Client: The target is a tetratricopeptide repeat protein from a Gammaproteobacteria bacterium, possibly one domain of it, and the binder is a small helical protein.
Target sequence: MANINSLTRMLERGQDSALLRFGLACAYLKEKPQDYQASLIQHLEQCLHLDPNYTAAYTMLAKAQIDQEAVSDAKRTLTAGIARASAQKDLQAEKTMAVFLKRISH
Starting binder: DDDDDDSEKEREKFAIFLSIFEGLLILYDDWGEEDGKETILNEIENMLKKNASPKLAKKVMKIVKKALAKQ

Predicted complex (target, then binder):
Amino acid sequence: MANINSLTRMLERGQDSALLRFGLACAYLKEKPQDYQASLIQHLEQCLHLDPNYTAAYTMLAKAQIDQEAVSDAKRTLTAGIARASAQKDLQAEKTMAVFLKRISH
Amino acid sequence: DDDDDDSEKEREKFAIFLSIFEGLLILYDDWGEEDGKETILNEIENMLKKNASPKLAKKVMKIVKKALAKQ
């Protein structure tokens, strides 16, 4: 089972990648160490820097932003993710993010 | 003996994908998505398409589908 420590060692030994960054974000979300939200956001932002088409990362980043009461940031994040899912013709991801955006816009 | 690096990289990717599956389960529960199974499958399939050999993708999807079928 992967954890923060093992994934961090992989990052330190290998090339940075969107997949590894998203895996780290997921590990932080699961383990929730003290003050984990900053690390969660940092890894998600790097994931999207390396691959702006990583649609799941938009959804996770938006949730982390909402949890920090940064709702305006979350709306921008979901809007960007919807545009990327649409360009990739990923109708499932597009519809999912549109539902979330609508929810936080009321 | 000639596959040791490839085997280690495959094990690392497998571990990453298991972490991702667990994180997606938490994510969609946090959003309150009552039926997130289809969304999780779509996202994992997209990541596997970009990042995994067909052999690894098949292995991950078998585990994911089995786990989702139980809940």
């Amino acid at each position: 089972m992967a954890n923060i420590n093992s994934l961090t060692r992989m990052l330190e030994r290998g090339q940075d990648s969107a997949l590894l960054r998203f895996g780290l974000a997921c590990a932080y979300l699961k383990e929730k160490p003290q003050d984990y939200q900053a690390s969660l956001i940092q890894h998600l932002e790097q994931c999207l820097h390396l691959d702006p088409n990583y649609t799941a990362a938009y959804t996770m980043l938006a949730k982390a932003q909402i949890d920090q009461e940064a709702v305006s940031d979350a709306k921008r994040t979901l809007t960007a993710g919807i545009a990327r899912a649409s360009a990739q013709k990923d109708l499932q991801a597009e519809k999912t993010m549109a539902v979330f955006l609508k929810r936080i816009s009321h | 003996d000639d596959d040791d690096d490839d085997s280690e990289k495959e094990r690392e990717k497998f571990a990453i994908f298991l972490s991702i599956f667990e994180g997606l389960l938490i994510l969609y529960d946090d959003w309150g998505e009552e039926d997130g199974k289809e969304t999780i499958l779509n996202e994992i399939e997209n990541m596997l398409k970009k990042n995994a050999s067909p052999k690894l993708a098949k292995k991950v999807m078998k585990i994911v589908k089995k786990a989702l079928a139980k809940q």
What does the site look like?

Consultant: Much of it is greasy helix surface. Target residues Leu7, Met10, Leu19, Leu20, Phe22 and Leu29 offer one oily stretch, and Met60 and Phe100 another. Around them sit positive charges (Arg13, Lys30, Lys63, Arg103), with acidic Asp51 and Asp90 in loops. The binder's helix 1 covers most of the greasy surface, its Trp31 loop reaches Phe100, and helix 2 lies near the acids. Everything here is computed: a structure prediction model's interface score, not a laboratory assay, sets each outcome, and real binding is unknown.

Client: Take S19A + I20P + N42H. Up, down or flat?

Consultant: Down, by prediction, so the reference stays. On helix 1, Ser19 loses its side-chain hydrogen bond to the backbone of target Gly23, and residue 20 drops Leu19 and Cys26 while keeping Phe22 and Gly23. On helix 2, His42 still bonds Asp90 and gains a bond to Gln92. Proline fits poorly inside a helix, which may contribute, but the edits are not separated.

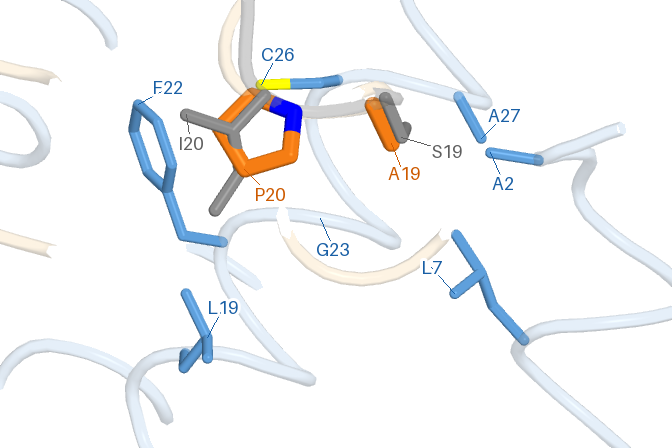
Binder edits S19A and I20P near target Leu19, Phe22, Gly23 and Cys26, with old side chains gray, new ones orange and target residues blue. These views use one predicted model apiece and draw its polar contacts as dashes; the text goes by what most predictions agree on, which may be fewer bonds.

Client: How does I26W + K50Y rank against the reference?

Consultant: Far below it, in the model's view, and it is dropped. Ile26, on helix 1, packs on target Leu29 and Lys30; Trp26 keeps Leu29 but shifts to Met60 and Lys63. On helix 2, Tyr50 loses Lys50's salt bridge with target Asp51. The binder's Trp31 also loses contacts with Thr59 and Ala62, so the bulkier Trp26 may be crowding its surroundings.

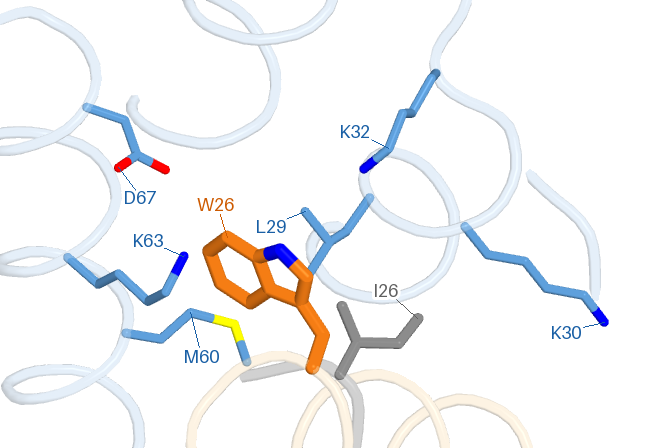
Binder edit I26W near target Leu29, Lys30, Met60 and Lys63.

Client: Which way does predicted affinity move with E12Q + E38H + N46L?

Consultant: Nowhere; it stays about level, and the reference is kept. Gln12 on helix 1 still packs on target Met10. On helix 2, His38 makes no steady contact, where Glu38 only brushed Gln92, and Leu46 gives up Asn46's hydrogen bond to Asp90. The binder's Asn42 still bonds Asp90, which may cushion that loss.

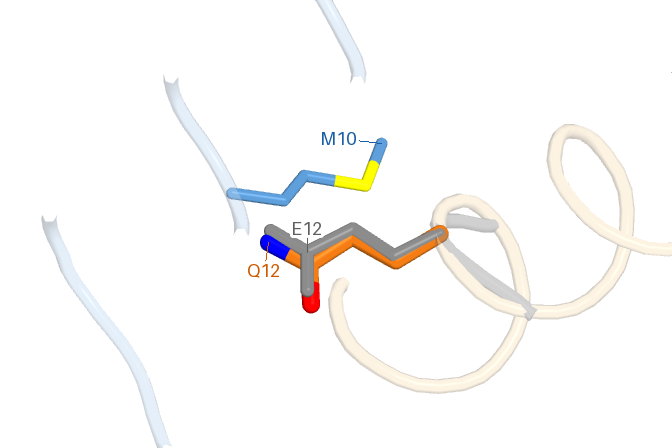
Binder edit E12Q beside target Met10.

Client: Does E22D + L24N + I26H, all on helix 1, damage binding?

Consultant: It does, and the predicted loss is large; the reference stands. Asp22 keeps both the packing and the salt bridge with target Lys30. Asn24, however, only grazes Phe22, where Leu24 packed firmly, and His26 loses Leu29 and Lys30 altogether. Polar side chains probably suit this greasy stretch badly, though positions 24 and 26 changed together.

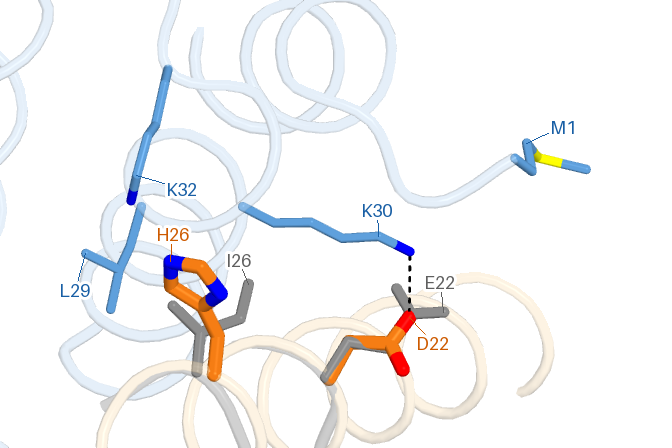
Binder edits E22D and I26H near target Leu29, Lys30 and Lys32.

Client: What happens if we go with G23Y + W31Q + E33Y?

Consultant: Binding gets much weaker, according to the model, and nothing carries forward. Tyr23 gains packing on target Cys26, Leu29, Lys30 and Met60. But Gln31, in the loop, loses all of Trp31's contacts, including Thr59, Lys63 and Phe100, and Tyr33 at the start of helix 2 loses Phe100 and the salt bridge with Arg103. Polar Gln is likely a poor stand-in for a large aromatic, but the bundle hides each edit's share.

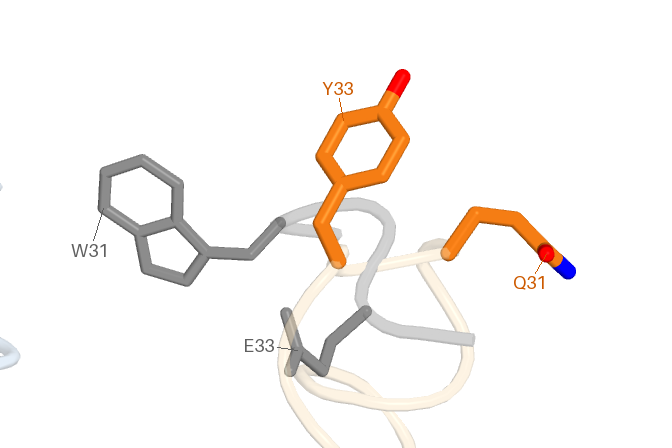
Binder edits W31Q and E33Y, with the old binder laid onto the new pose and no target residue close enough to be drawn.

Client: Next, I16K + F17Y on helix 1: up, down or flat?

Consultant: Predicted down; the reference is unchanged. Ile16 packs on target Met10, Leu19 and Leu20. Lys16 loses Leu19 and picks up Leu7, while Tyr17 still packs on Leu19 as Phe17 did. A charged lysine among greasy residues is the likelier problem, though no step tests it alone.

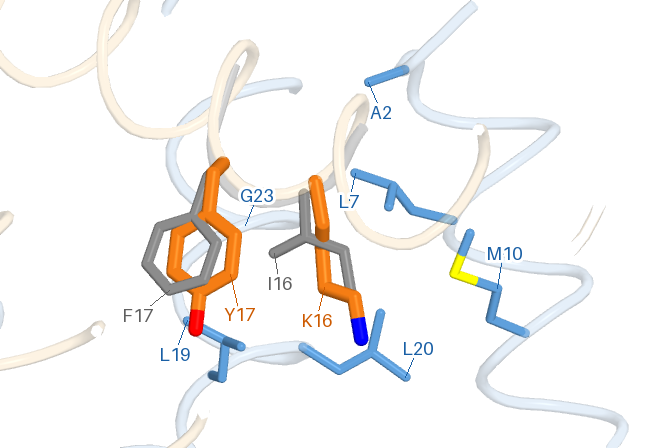
Binder edits I16K and F17Y near target Leu7, Met10, Leu19 and Leu20.

Client: Where does L24I + N42F rank?

Consultant: Level with the reference, on the model's estimate, so it isn't adopted. Ile24 packs on target Phe22 just as Leu24 does. On helix 2, Phe42 gives up Asn42's hydrogen bond to Asp90 but still packs on Gln92. Ile matching Leu in greasiness may help explain the steadiness.

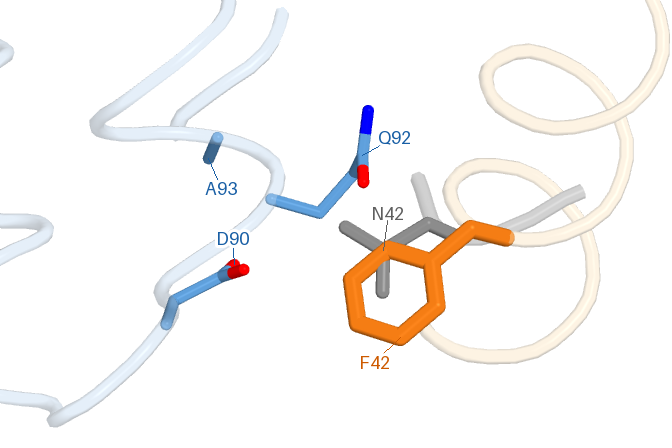
Binder edit N42F near target Asp90, Gln92 and Ala93.

Client: Which direction for S19A + T39S?

Consultant: Upward, the model predicts, and both edits join the reference. Ala19 gives up the hydrogen bond to the backbone of target Gly23 and keeps only light touches there. Ser39, on helix 2, keeps Thr39's hydrogen bonds to Gln92 and Thr96 but not the packing on Thr96. Nearby, the binder's Glu43 gains packing on Thr55 and a hydrogen bond to the backbone of Ala56, which may help. The edited positions' own contacts don't explain the gain.

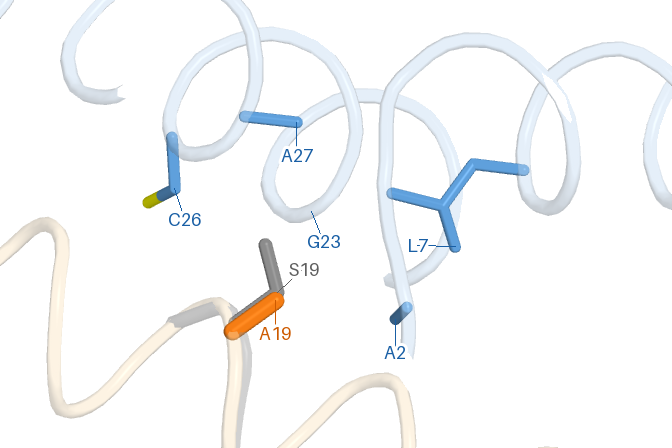
Binder edit S19A near target Ala2, Gly23 and Cys26.

Client: On that new reference, does W31F + E33L + M47W damage binding?

Consultant: It does, by prediction, and the edits are discarded. Phe31 keeps target Thr59, Lys63 and Phe100 but loses Ala62, Ile66 and Ile104. Leu33 loses Glu33's salt bridge with Arg103, and Trp47 on helix 2 leaves Phe22 and Tyr54 for Leu19. An uncharged Leu33 cannot pair with Arg103, one possible cause among three edits.

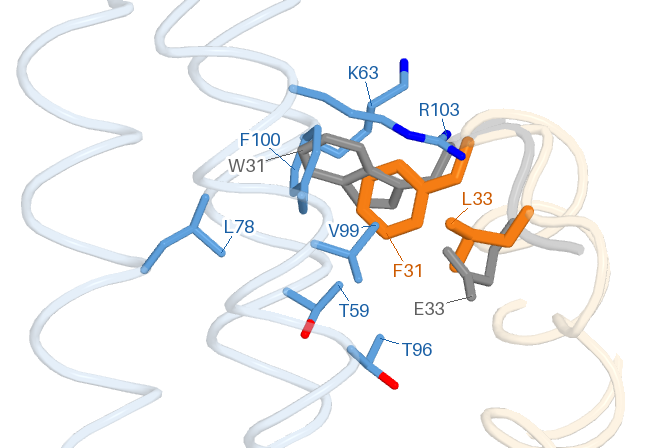
Binder edits W31F and E33L near target Thr59, Lys63, Phe100 and Arg103.

Client: What happens with W31K + E43R?

Consultant: Binding is expected to weaken greatly, so the reference holds. Lys31 has no steady target contact, and the binder's Tyr28 also loses Thr59 and Phe100. Arg43, on helix 2, gains a salt bridge with target Asp90 and keeps its hydrogen bond to Thr55. A charged residue probably suits the greasy surroundings of position 31 poorly, and the new salt bridge doesn't make up the difference.

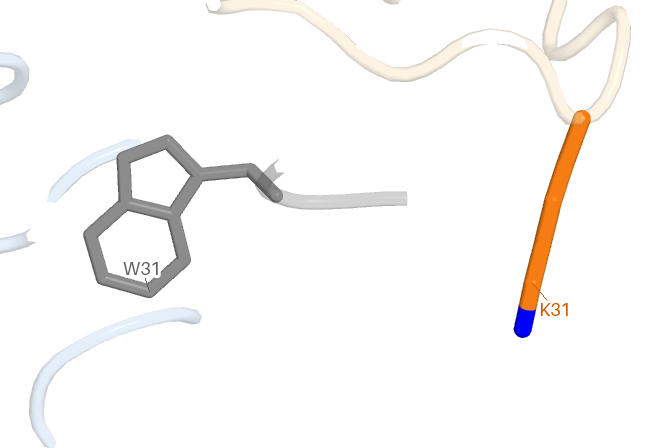
Binder edit W31K, with the old binder laid onto the new pose and no target residue close enough to be drawn.

Client: And W31T + E43M + M47Y: up, down or flat?

Consultant: Down, and steeply, in the prediction; the reference remains. Thr31 keeps only the hydrogen bond from its backbone to target Arg103. Met43 keeps Ala56 but loses Thr55, while Tyr47 holds Phe22 and Tyr54 and gains a hydrogen bond to the backbone of Ala56. Thr is probably too small to replace Trp31's packing, though three edits share the result.

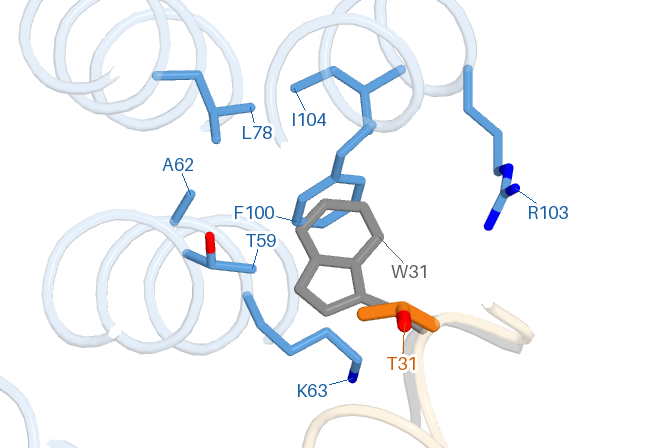
Binder edit W31T near target Thr59, Lys63, Phe100 and Arg103.

Client: How does E12R + K50D rank?

Consultant: About level with the reference, as modelled, and it is not taken up. Arg12 still packs on target Met10, but its charge now matches nearby Arg13, which Glu12 paired with. Asp50 loses the salt bridge with target Asp51. The contacts look poorer, and they don't explain why the prediction holds steady.

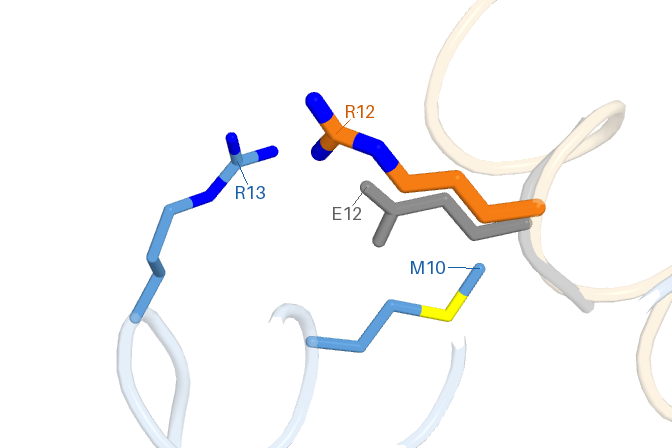
Binder edit E12R near target Met10 and Arg13.

Client: Which way does affinity move with E10D + E45K?

Consultant: It is predicted to stay put, and the reference with it. Position 10 on helix 1 and position 45 on helix 2 make no steady target contact before or after. That distance is the likely reason even a reversed charge at 45 matters little.

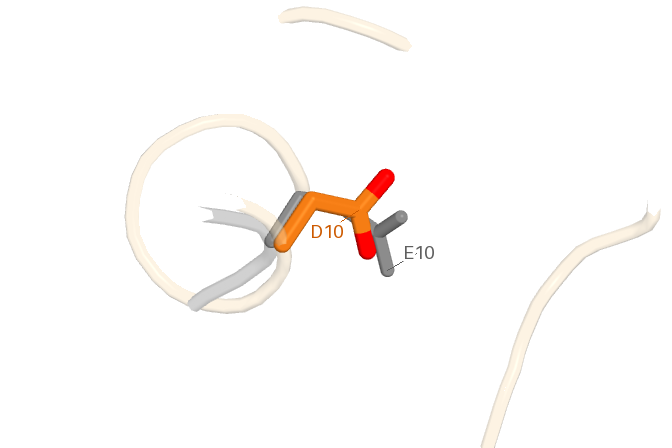
Binder edit E10D, with no target residue close enough to be drawn.

Client: Does E22D + W31L + M47P damage binding?

Consultant: It doesn't; binding is predicted to improve, and all three edits enter the reference. Asp22 keeps target Lys30. Leu31 retains only Phe100 from Trp31's wide set of contacts, and Pro47 keeps Tyr54 but drops Phe22. Elsewhere, the binder's Leu27 gains packing on Lys63 and a hydrogen bond from its backbone to that residue, and Tyr28 gains Thr96. Leu31 is at least still greasy, as Phe100 should prefer, but the contacts don't fully account for the gain.

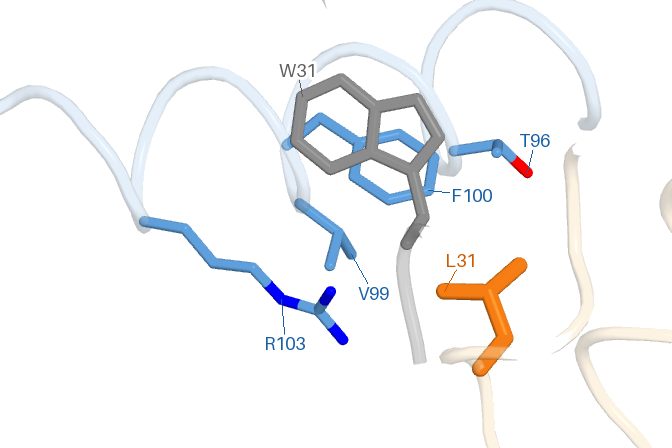
Binder edit W31L near target Thr96, Val99, Phe100 and Arg103, with the old binder laid onto the new pose.

Client: What happens to this reference with E12R + L24A + N42A?

Consultant: The model has it getting weaker, so it is rejected. Arg12 keeps target Met10 but loses Arg13. Ala24 no longer reaches Phe22, and Ala42 keeps Gln92 but loses Asp90. Since E12R and the loss of the Asp90 bond at 42 each sat in earlier level steps, the small Ala24 is the likelier culprit, though not proven.

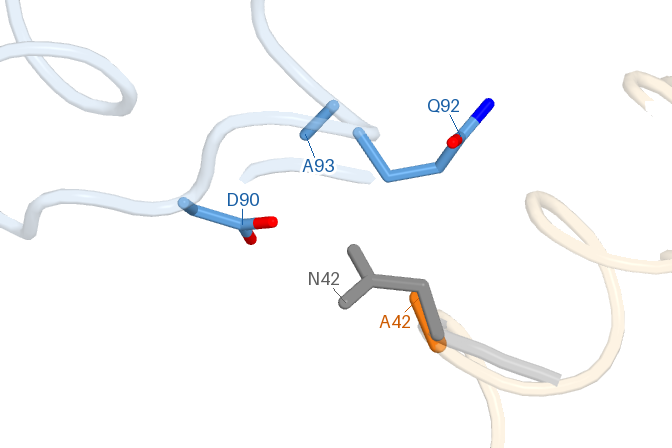
Binder edit N42A near target Asp90 and Gln92.

Client: E8D + E12K + N51D: up, down or flat?

Consultant: Flat, by prediction; the reference stays. Asp8 loses a faint touch on target Arg13, and Lys12 loses the salt bridge to it but still packs on Met10. On helix 2, the binder's Asp51 packs on Leu19 as Asn51 did. The retained packing may matter more than the lost charge pair.

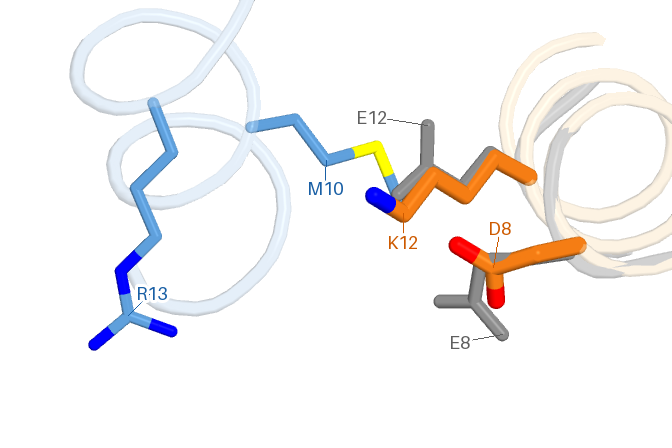
Binder edits E8D and E12K near target Met10 and Arg13.

Client: Where does E43D + P47Q, on helix 2, rank?

Consultant: Roughly level with the reference, the model suggests, so nothing changes. Asp43 keeps target Ala56 but loses Thr55 and the hydrogen bond to Ala56's backbone. Gln47 keeps Tyr54 and adds Leu19. The binder's Leu31 gains Lys63 while Tyr28 loses Thr96 and Phe100, so gains and losses may roughly cancel.

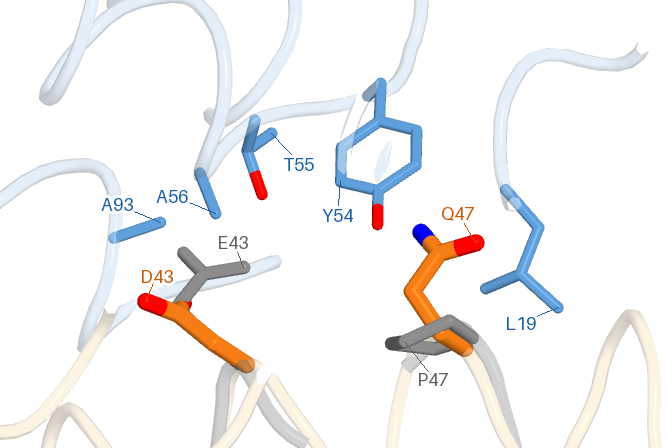
Binder edits E43D and P47Q near target Leu19, Tyr54, Thr55 and Ala56.

Client: And which direction for Y28F + D30E + K50R?

Consultant: Neither; predicted affinity is about unchanged, and the reference is kept. Phe28, late in helix 1, holds target Thr96 but loses Phe100. Glu30, in the loop, keeps its salt bridge with Lys63 and trades Arg103 for Lys32. Arg50 still pairs with target Asp51. Each edit preserves aromaticity or charge, which probably explains the calm.

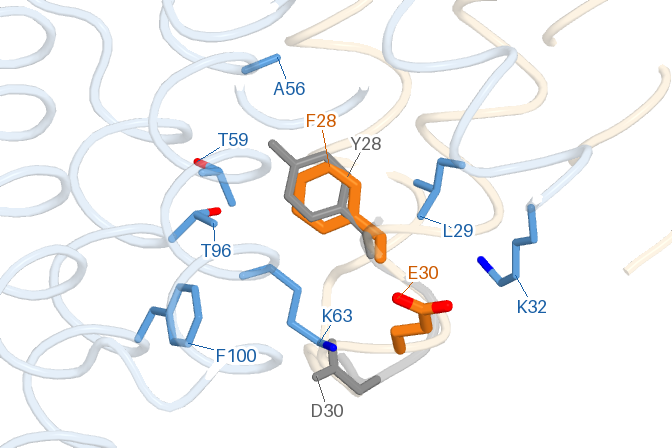
Binder edits Y28F and D30E near target Lys32, Lys63, Thr96 and Phe100.

Client: So which design comes out best?

Consultant: The one carrying S19A + T39S and E22D + W31L + M47P, predicted to bind better than the start.
Best design: DDDDDDSEKEREKFAIFLAIFDGLLILYDDLGEEDGKESILNEIENPLKKNASPKLAKKVMKIVKKALAKQ

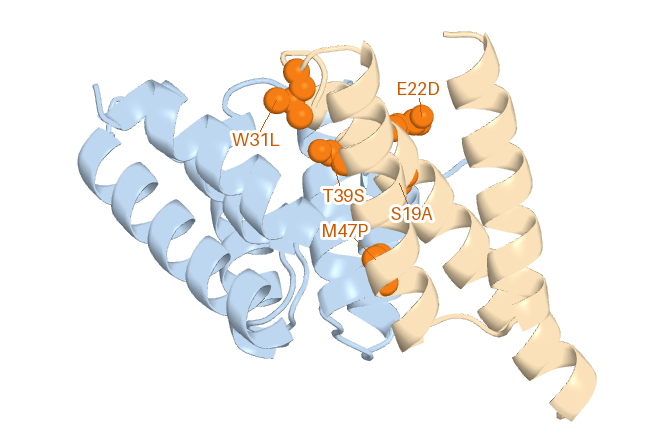
The whole final complex, target pale blue and binder pale orange, with the side chains that differ from the start as orange spheres.

Client: What does this target want from a binder?

Consultant: The predictions favor a greasy helix 1: Ile16, Phe17 and Ile20 against target Leu19 and its neighbours, Leu or Ile at 24 against Phe22, and Ile26 on Leu29. Lys at 16, Pro at 20, Asn or Ala at 24, and Trp or His at 26 all appear in losing bundles, so they are best avoided, though none was tested alone.

Position 31 favors a greasy side chain facing Phe100. Leu sits in the best design and Trp in the start; Gln, Lys and Thr each came with large predicted losses, always alongside other edits. Tyr or Phe serves at 28.

For charge, an acid at 22 suits Lys30, and an acid at 30 suits Lys63. Glu33 is worth keeping with less certainty, since Tyr and Leu there fell only in company with changes at 31.

Helix 2 is more forgiving. Ser39 and Glu43 belong to the best design, but Asp43 holds level, as do Pro or Gln at 47. Hydrogen bonds to Asp90 from 42 or 46 look useful yet individually dispensable. Charge at 12 and 50 seems flexible, and positions 10 and 45, away from the target, leave room for other design needs.